A minibinder against Bombyx general odorant-binding protein 83a-like

The starting design was a 63-residue minibinder that laid its first helix across the target, the general odorant-binding protein 83a-like from Bombyx (the sequence may cover only one domain). Every structure and binding outcome described here was computed, and none was measured.

Target sequence: MLKVFIVTFFAFQLSASSNGQRVAVSFPKDKTTIVVEAMKSCIAKTGANPNVIEVISSGKVSEDEKFKEFFYCTCNDIGVVNPDGHIKVKECIELFPKETQPLVEPVIKNCDKEGVNKYDTLFKFLKCFQETSPVRVALA

Starting binder sequence: SEEEIYELKQRLVDLYLELVIYEEAKAKAQNVPGSEEYSLEEKIEKYKSMIAEAEAELAALQQ

Structure prediction before any mutation:
């Protein structure tokens, strides 16, 4: 009987350690509505491919210039980026549910990096966030 | 026409939003025993098919 417990423990540990998928966090419903409407508006304004929605929600980024313009446009519309492309740290943290804010705050602060222009500055933030955050953002 | 292209792009935005919603629901369901995952896979494949059709129609209009 002891062998059964040991084998079960090993199988559970191996399954848990192979994960590349992060836990998803959704913004509160009122914040999600604002973000989705900004995304729709900014796809129209920038001419970005509608697939940018899936790129971001899957925890990825795109090097396409229209993607970078779309993301800046979206963040500007919802009020979480300065004109120079640096994230508004407080406003960005406040998008997240209160219980998750301690998890994302250090990532948001650490990922605020200088780029070559406002689009690149904000893109570097997004890329760093997608790569290093303990959670990913879900639109549901 | 430009109006048809605009409307089709707007439809694609809505389709991608729905796809993402069901993909997230499926990801959440993977660790819960039950039949909901199969139904979510059906919805995901349906929206992927609708996206493919809309993208083909858009490409035809932009020739």
């Amino acid at each position: 009987m002891l062998k059964v417990f040991i084998v079960t423990f090993f199988a559970f540990q191996l399954s848990a350690s192979s994960n590349g998928q992060r836990v998803a966090v959704s913004f509160p419903k009122d914040k999600t509505t604002i973000v989705v409407e900004a995304m729709k508006s900014c796809i129209a304004k920038t001419g970005a491919n509608p697939n940018v929605i899936e790129v971001i929600s899957s925890g990825k980024v795109s090097e396409d210039e229209k993607f970078k313009e779309f993301f800046y446009c979206t963040c500007n519309d919802i009020g979480v980026v300065n004109p120079d492309g640096h994230i508004k740290v407080k406003e960005c943290i406040e998008l997240f549910p209160k219980e998750t804010q301690p998890l994302v705050e250090p990532v948001i602060k650490n990922c605020d990096k200088e780029g070559v222009n406002k689009y690149d500055t904000l893109f570097k933030f997004l890329k760093c966030f997608q790569e290093t955050s303990p959670v990913r953002v879900a639109l549901a | 026409s430009e109006e048809e292209i605009y409307e089709l792009k707007q439809r694609l935005v809505d389709l991608y939003l729905e796809l993402v919603i069901y993909e997230e629901a499926k990801a959440k369901a993977q660790n819960v025993p039950g039949s909901e995952e199969y139904s979510l896979e059906e919805k995901i494949e349906k929206y992927k098919s609708m996206i493919a059709e809309a993208e083909a129609e858009l490409a035809a209009l932009q020739q």

Binder Leu12 rested on target Pro50, and binder Val13 on target Lys40, Ile43, Pro50 and Ile53. Further along, binder Tyr16 covered target Pro50, Asn51, Ile53 and Glu54, binder Leu17 met target Val36, Lys40 and Ile53, and binder Val20 touched target Glu54, Ser57 and Leu139. Binder Asp14 formed a salt bridge with target Lys40. Binder Glu24 formed another with target Arg136 and leaned on target Ala138, while binder Glu23 sat near the like charge of target Glu54.

1. With Val20 changed to Tyr, the binder was predicted to hold the target far more loosely. Valine had fitted against target Glu54, Ser57 and Leu139, but the tyrosine variant could not be placed on the target with confidence. The large ring probably needed more room than this spot offered. The starting design remained the running best.

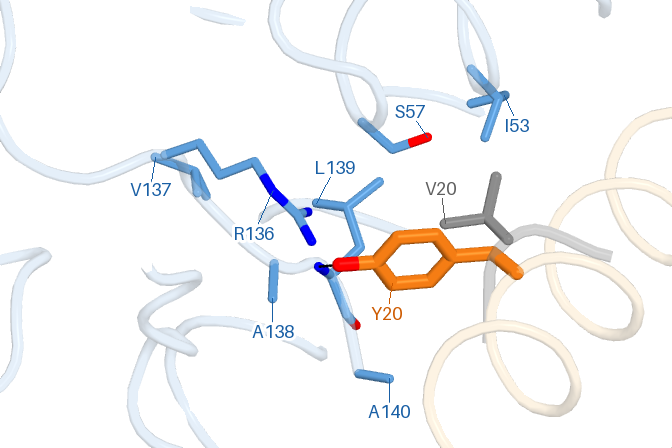
Binder Val20 to Tyr near target Ile53, Ser57 and Leu139, with the old side chain in gray, the new one in orange and target residues in blue. These views use one predicted model apiece and draw its polar contacts as dashes; the text follows the consensus of the predictions, so the two can differ.

2. The Tyr16 to Gln variant was compared with the running best, and its predicted binding was much worse. No reliable bound arrangement emerged. Tyrosine had spread over target Pro50, Asn51, Ile53 and Glu54, and a flexible, polar glutamine was presumably a poor replacement for that broad, flat surface.

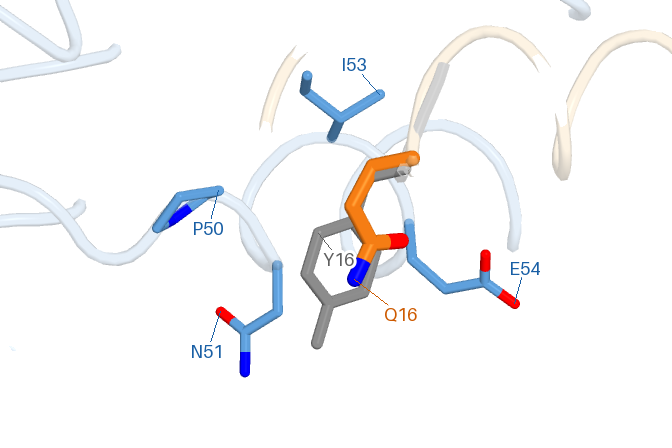
Binder Tyr16 to Gln beside target Pro50, Asn51, Ile53 and Glu54.

3. Leu17 to Phe was a probable improvement in modelled binding. Phenylalanine kept leucine's contacts with target Val36, Lys40 and Ile53 and also reached Met39, which suggested that the ring filled this largely hydrophobic patch more fully. The gain came even though binder Asp14 lost its salt bridge to target Lys40 and binder Val13 came away from target Ile53. This variant became the running best.

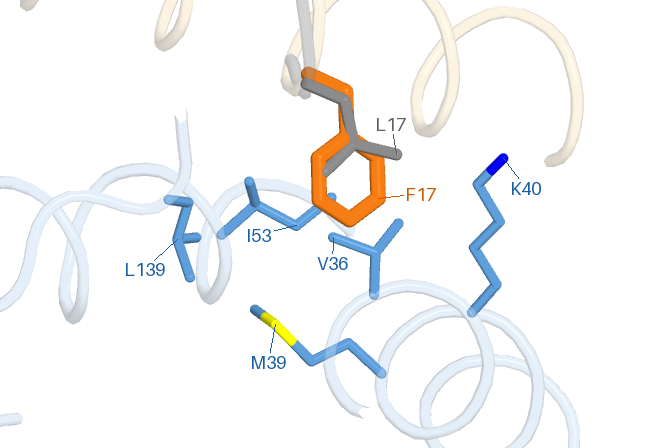
Binder Leu17 to Phe among target Val36, Met39, Lys40 and Ile53.

4. Val20 was changed to Phe, and the computed outcome was a steep decline in binding. In the running best, valine lay against target Ile53, Glu54 and Ser57; with phenylalanine, the binder's placement became uncertain. Because the ring fared as badly without tyrosine's hydroxyl, bulk seemed the likelier problem.

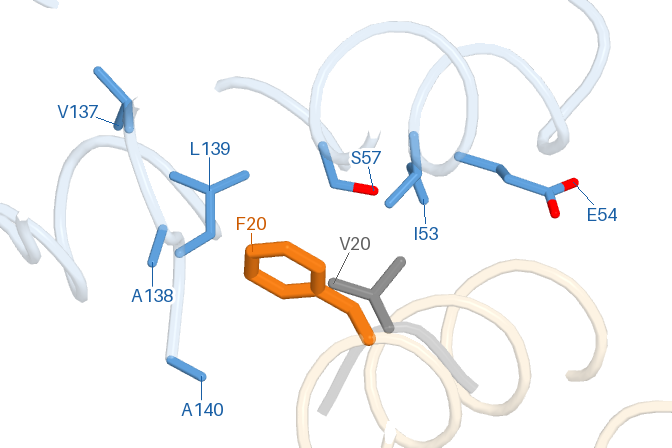
Binder Val20 to Phe near target Ile53, Glu54, Ser57 and Leu139.

5. With Phe17 changed to Ile, the binder was expected to bind much more weakly than the running best. Isoleucine still touched target Lys40 and Ile53 but lost Val36 and Met39, and binder Glu24 slipped off target Ala140. The salt bridge from binder Asp14 to target Lys40 returned, apparently without making up for the lost packing.

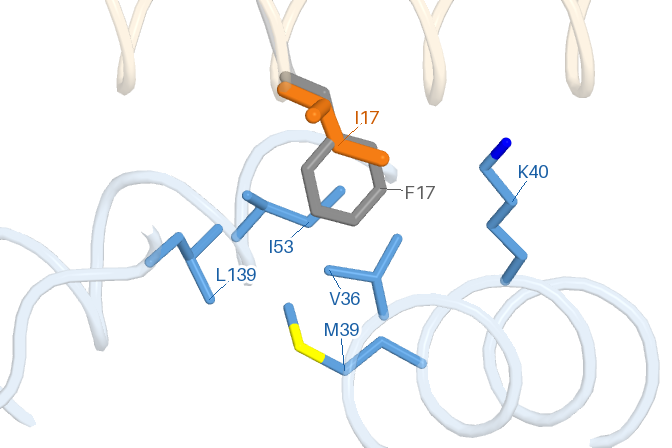
Binder Phe17 to Ile among target Val36, Met39, Lys40 and Ile53.

6. A variant combining Glu23 to Asn with Glu24 to Leu was judged worse in predicted binding. Asn23 removed the like-charge pairing with target Glu54 but made no lasting contact of its own. Leu24 stayed on target Ala138 and Ala140 while giving up the salt bridge to Arg136, and binder Lys28 gained a hydrogen bond to target Ser26. The lost bridge was a plausible cause, though the two substitutions could not be separated.

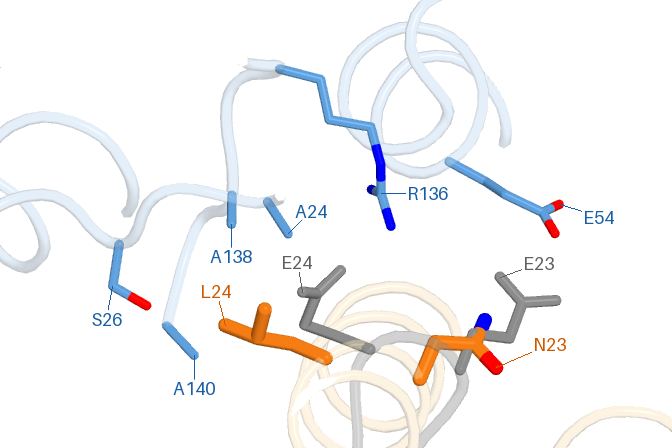
Binder Glu23 to Asn and Glu24 to Leu, with target Glu54, Arg136, Ala138 and Ala140.

7. For Tyr16 to Ile, the prediction was a severe impairment of binding. Isoleucine retained target Pro50, Ile53 and Glu54 but not Asn51, and binder Val20 lost its contact with target Ile53. Binder Asp14 regained its bridge to target Lys40, and binder Glu23 moved away from target Glu54. Even with those favorable-looking charge changes, a compact hydrophobic side chain seemed unable to stand in for the ring.

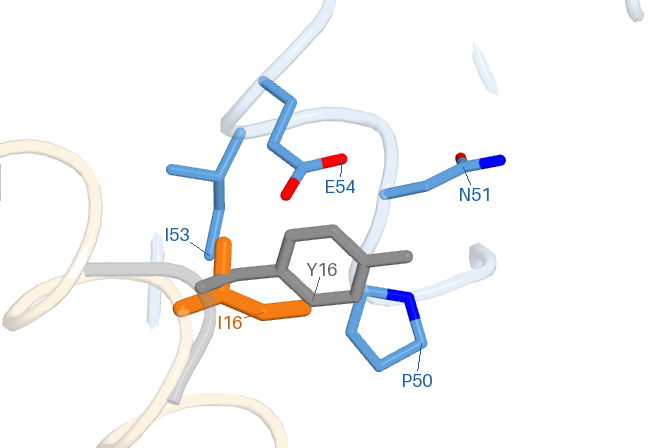
Binder Tyr16 to Ile beside target Pro50, Asn51, Ile53 and Glu54.

8. Val20 was replaced by Ser, and modelled binding declined. Where valine had packed against target Ile53, Glu54 and Ser57, the smaller, polar serine only grazed Ser57 and Leu139. Taken with the larger losses for the aromatic residues, this suggested a space suited to a modest nonpolar side chain, and less tolerant of overfilling than of underfilling.

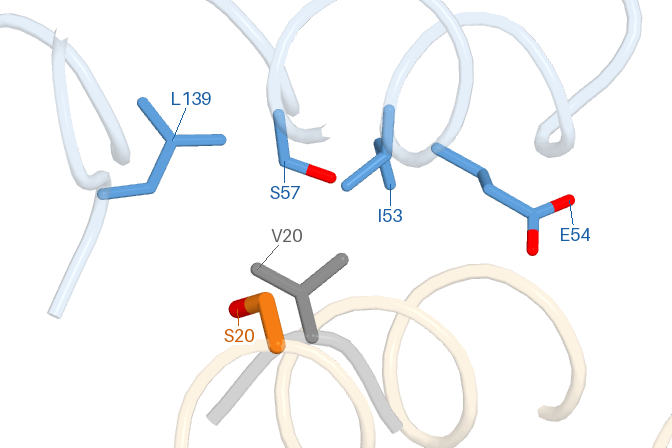
Binder Val20 to Ser near target Ile53, Glu54, Ser57 and Leu139.

9. With Leu19 changed to Arg and Glu24 to Phe, the binder was predicted to bind far less tightly. Leu19 had scarcely reached target Glu54, whereas arginine formed a salt bridge with it. Phe24 lay on target Ala24 and Ala138, without glutamate's bridge to Arg136 or its contact with Ala140. Binder Val20 also left target Ile53, and binder Glu23 drew away from target Glu54. Neither substitution could be blamed alone, but a new salt bridge was not enough to carry the pair.

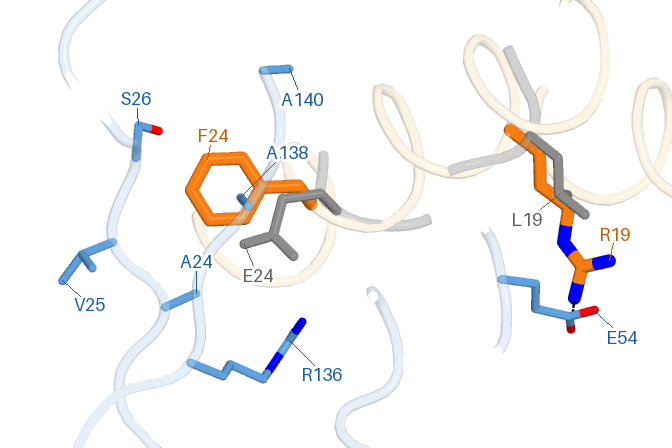
Binder Leu19 to Arg and Glu24 to Phe, with target Ala24, Glu54, Arg136 and Ala138.

10. The variant with Tyr16 to Ala and Ile21 to Tyr was set against the running best, and its computed binding was far worse. Ala16 touched only target Ile53, leaving Pro50, Asn51 and Glu54 without the ring's cover. Tyr21 settled against target Ala140, which isoleucine had just brushed. The earlier results made position 16 the natural suspect, although this pair could not establish that.

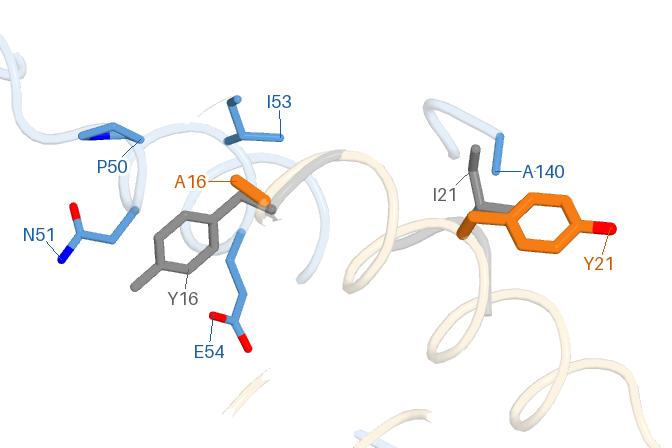
Binder Tyr16 to Ala and Ile21 to Tyr, with target Pro50, Asn51, Ile53, Glu54 and Ala140.

11. Glu3 to Gln was probably a wash for predicted binding. Neither side chain made a persistent contact with the target, so removing a charge near the start of the helix presumably mattered little to the interface. The running best kept Glu3.

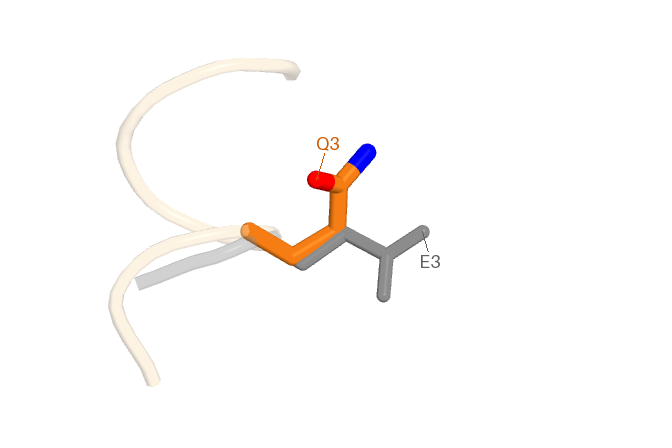
Binder Glu3 to Gln, with no target residue near enough to be drawn.

12. Tyr16 was changed to Ala on its own, and the outcome was a sharp fall in predicted binding. With a methyl group replacing the ring that had covered target Pro50, Asn51, Ile53 and Glu54, the binder had no dependable position on the target. This substitution was therefore enough for a large loss without the Tyr21 that accompanied it in variant 10.

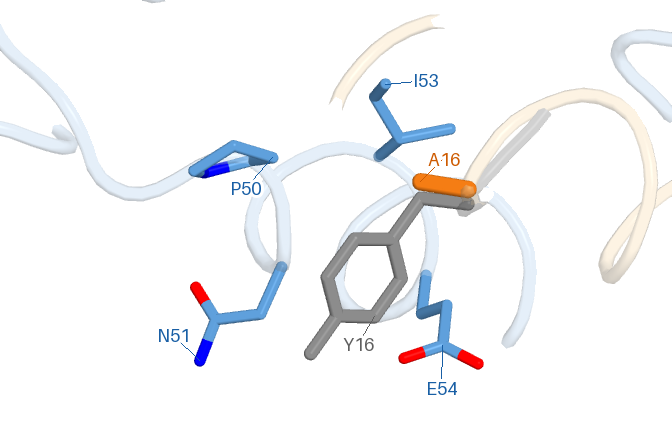
Binder Tyr16 to Ala beside target Pro50, Asn51, Ile53 and Glu54.

13. With Tyr16 changed to Thr and Leu19 to Tyr, the binder was expected to hold the target much more loosely. Threonine kept only the contact with target Ile53. Tyr19 packed against target Glu54, which leucine had hardly touched, and binder Glu23 no longer sat close to that residue. The individual effects were unresolved, but a ring one turn along the helix did not appear to replace the one removed from position 16.

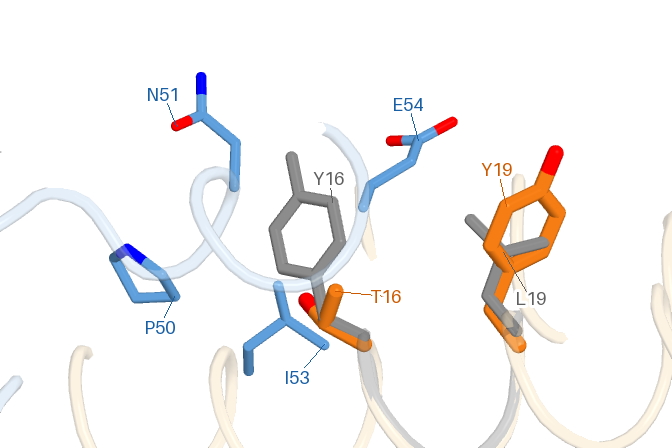
Binder Tyr16 to Thr and Leu19 to Tyr, with target Pro50, Asn51, Ile53 and Glu54.

14. The Lys9 to Arg variant was weighed against the running best, and its predicted binding was better. Lysine had made only a glancing contact with target Pro50. Arginine hydrogen-bonded to the backbone of target Ile43, Gly47 and Ala48 and packed against Gly47, where a target helix gives way to a loop. Since the charge was unchanged, the likely advantage was the guanidinium group, which can donate hydrogen bonds to several backbone carbonyls at once. The new running best carried Arg9 and Phe17.

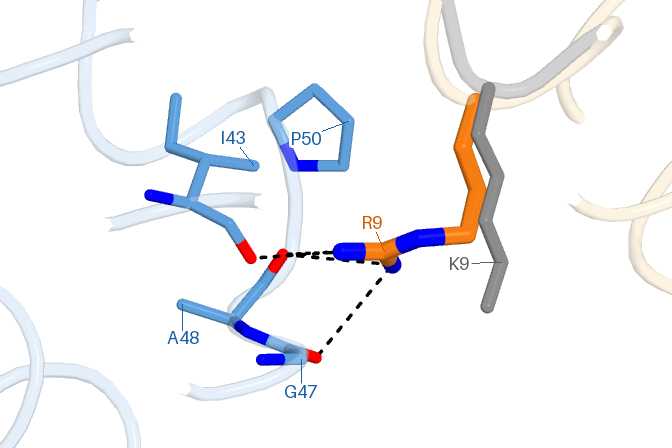
Binder Lys9 to Arg beside target Ile43, Gly47, Ala48 and Pro50.

15. Phe17 to Val was a probable impairment of modelled binding. Valine held on to target Ile53 but lost Val36, Met39 and Lys40, and binder Glu24 left target Ala140. Binder Val13 and Asp14 picked up target Lys40, by packing and a salt bridge respectively, and binder Val20 gained target Glu54. As with isoleucine, a shorter reach probably cost more than these adjustments returned. The contacts did not explain why this loss was milder than isoleucine's, and the two were tested on different backgrounds.

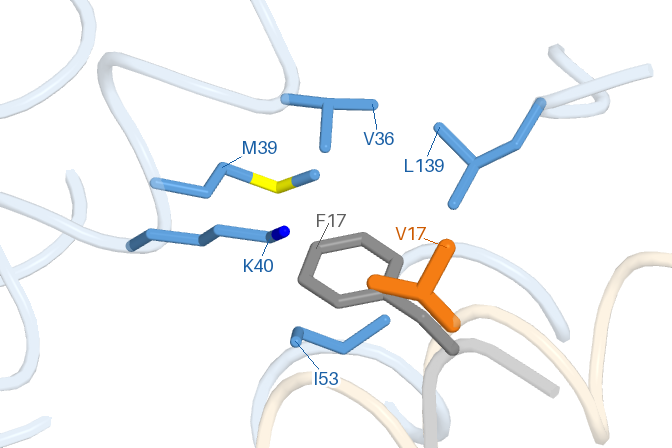
Binder Phe17 to Val among target Val36, Met39, Lys40 and Ile53.

16. Tyr16 was replaced by Val, and computed binding dropped steeply. Valine touched target Pro50 and Ile53 but missed Asn51 and Glu54. Binder Val13 and Asp14 again engaged target Lys40, and binder Val20 met target Glu54. Even with Arg9 present, the interface seemed to depend on the breadth of the tyrosine side chain.

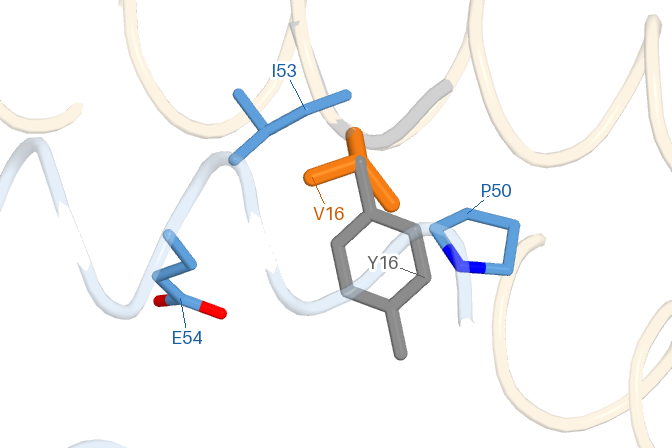
Binder Tyr16 to Val, with the old binder laid onto the new pose, beside target Pro50, Ile53 and Glu54.

17. With Glu24 changed to Lys, the binder was predicted to bind more loosely. Lysine kept the packing on target Ala138 and Ala140 and added hydrogen bonds to Ser26 and the Ala140 backbone, while binder Val20 gained target Glu54. The salt bridge to target Arg136, however, was gone. This single substitution, in line with the pairs containing Leu24 and Phe24, suggested that the negative charge was worth more here than the new contacts.

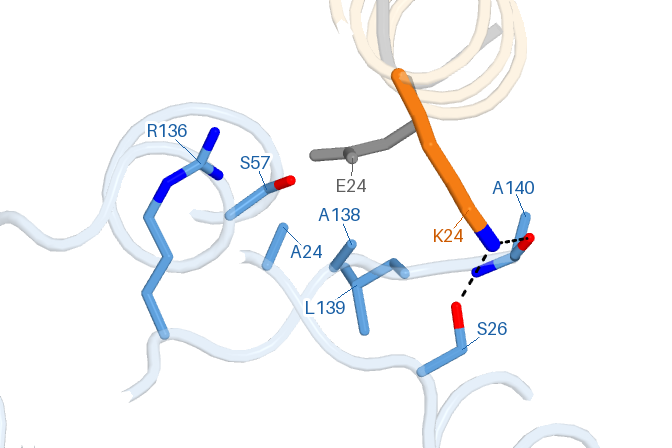
Binder Glu24 to Lys near target Ser26, Arg136, Ala138 and Ala140.

18. The variant combining Ala27 to Arg with Lys48 to Arg was judged better in predicted binding. Ala27 had only skimmed target Arg136, and arginine packed against it despite their shared charge, as the flat ends of arginines sometimes can. On the binder's second helix, Lys48 had made no regular contact, whereas Arg48 formed a salt bridge with target Glu54. Binder Val13 also regained target Ile53, and binder Val20 and Glu23 packed on target Glu54. Neither arginine was tested alone, so the credit belonged to the pair, and both were carried forward.

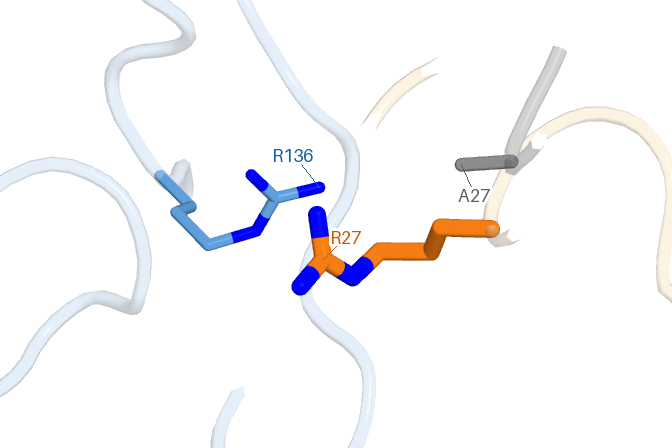
Binder Ala27 to Arg beside target Arg136.

That variant was the best design overall, differing from the start by Lys9 to Arg, Leu17 to Phe, Ala27 to Arg and Lys48 to Arg. It was predicted to bind far better than the starting design, with a confidently modelled interface. In this complex, binder Arg9 kept its backbone hydrogen bonds to target Ile43 and Ala48, binder Ile21 packed on target Ala140, and binder Gln30 hydrogen-bonded to target Gln21.

Final binder sequence: SEEEIYELRQRLVDLYFELVIYEEAKRKAQNVPGSEEYSLEEKIEKYRSMIAEAEAELAALQQ

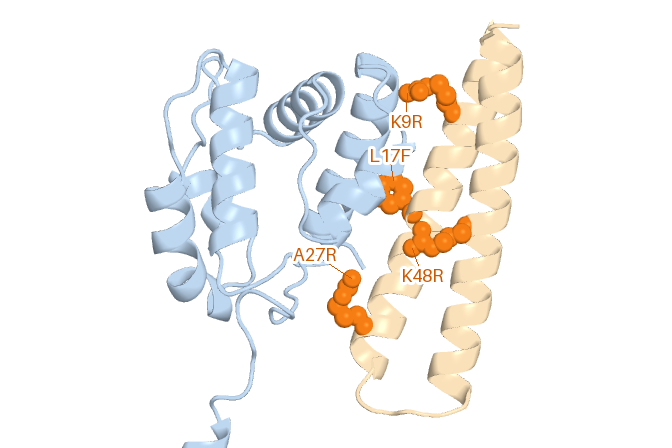
The whole final complex, with the target in pale blue, the binder in pale orange and the side chains that differ from the start as orange spheres.

For this target, the predictions favored a helix with closely fitted side chains around target Ile53. Binder position 16 called for tyrosine across target Pro50, Asn51, Ile53 and Glu54; every replacement was far worse, though no other aromatic was tried. Position 17 did best with phenylalanine reaching target Val36 and Met39, and position 20 with the small, nonpolar valine. Binder Leu12 and Val13 lay on target Pro50 but were never varied. Around this core, the predictions favored arginine at binder position 9 for the target backbone near Ile43 and Ala48, glutamate at 24 for target Arg136, and arginines at 27 and 48 as a pair, facing target Arg136 and Glu54.

The predictions argued against smaller side chains at binder positions 16 and 17, rings or serine at 20, and giving up the negative charge at 24. They also argued against trading core packing for a salt bridge: the one between binder Asp14 and target Lys40 returned in several variants predicted to bind worse, and the best design did without it.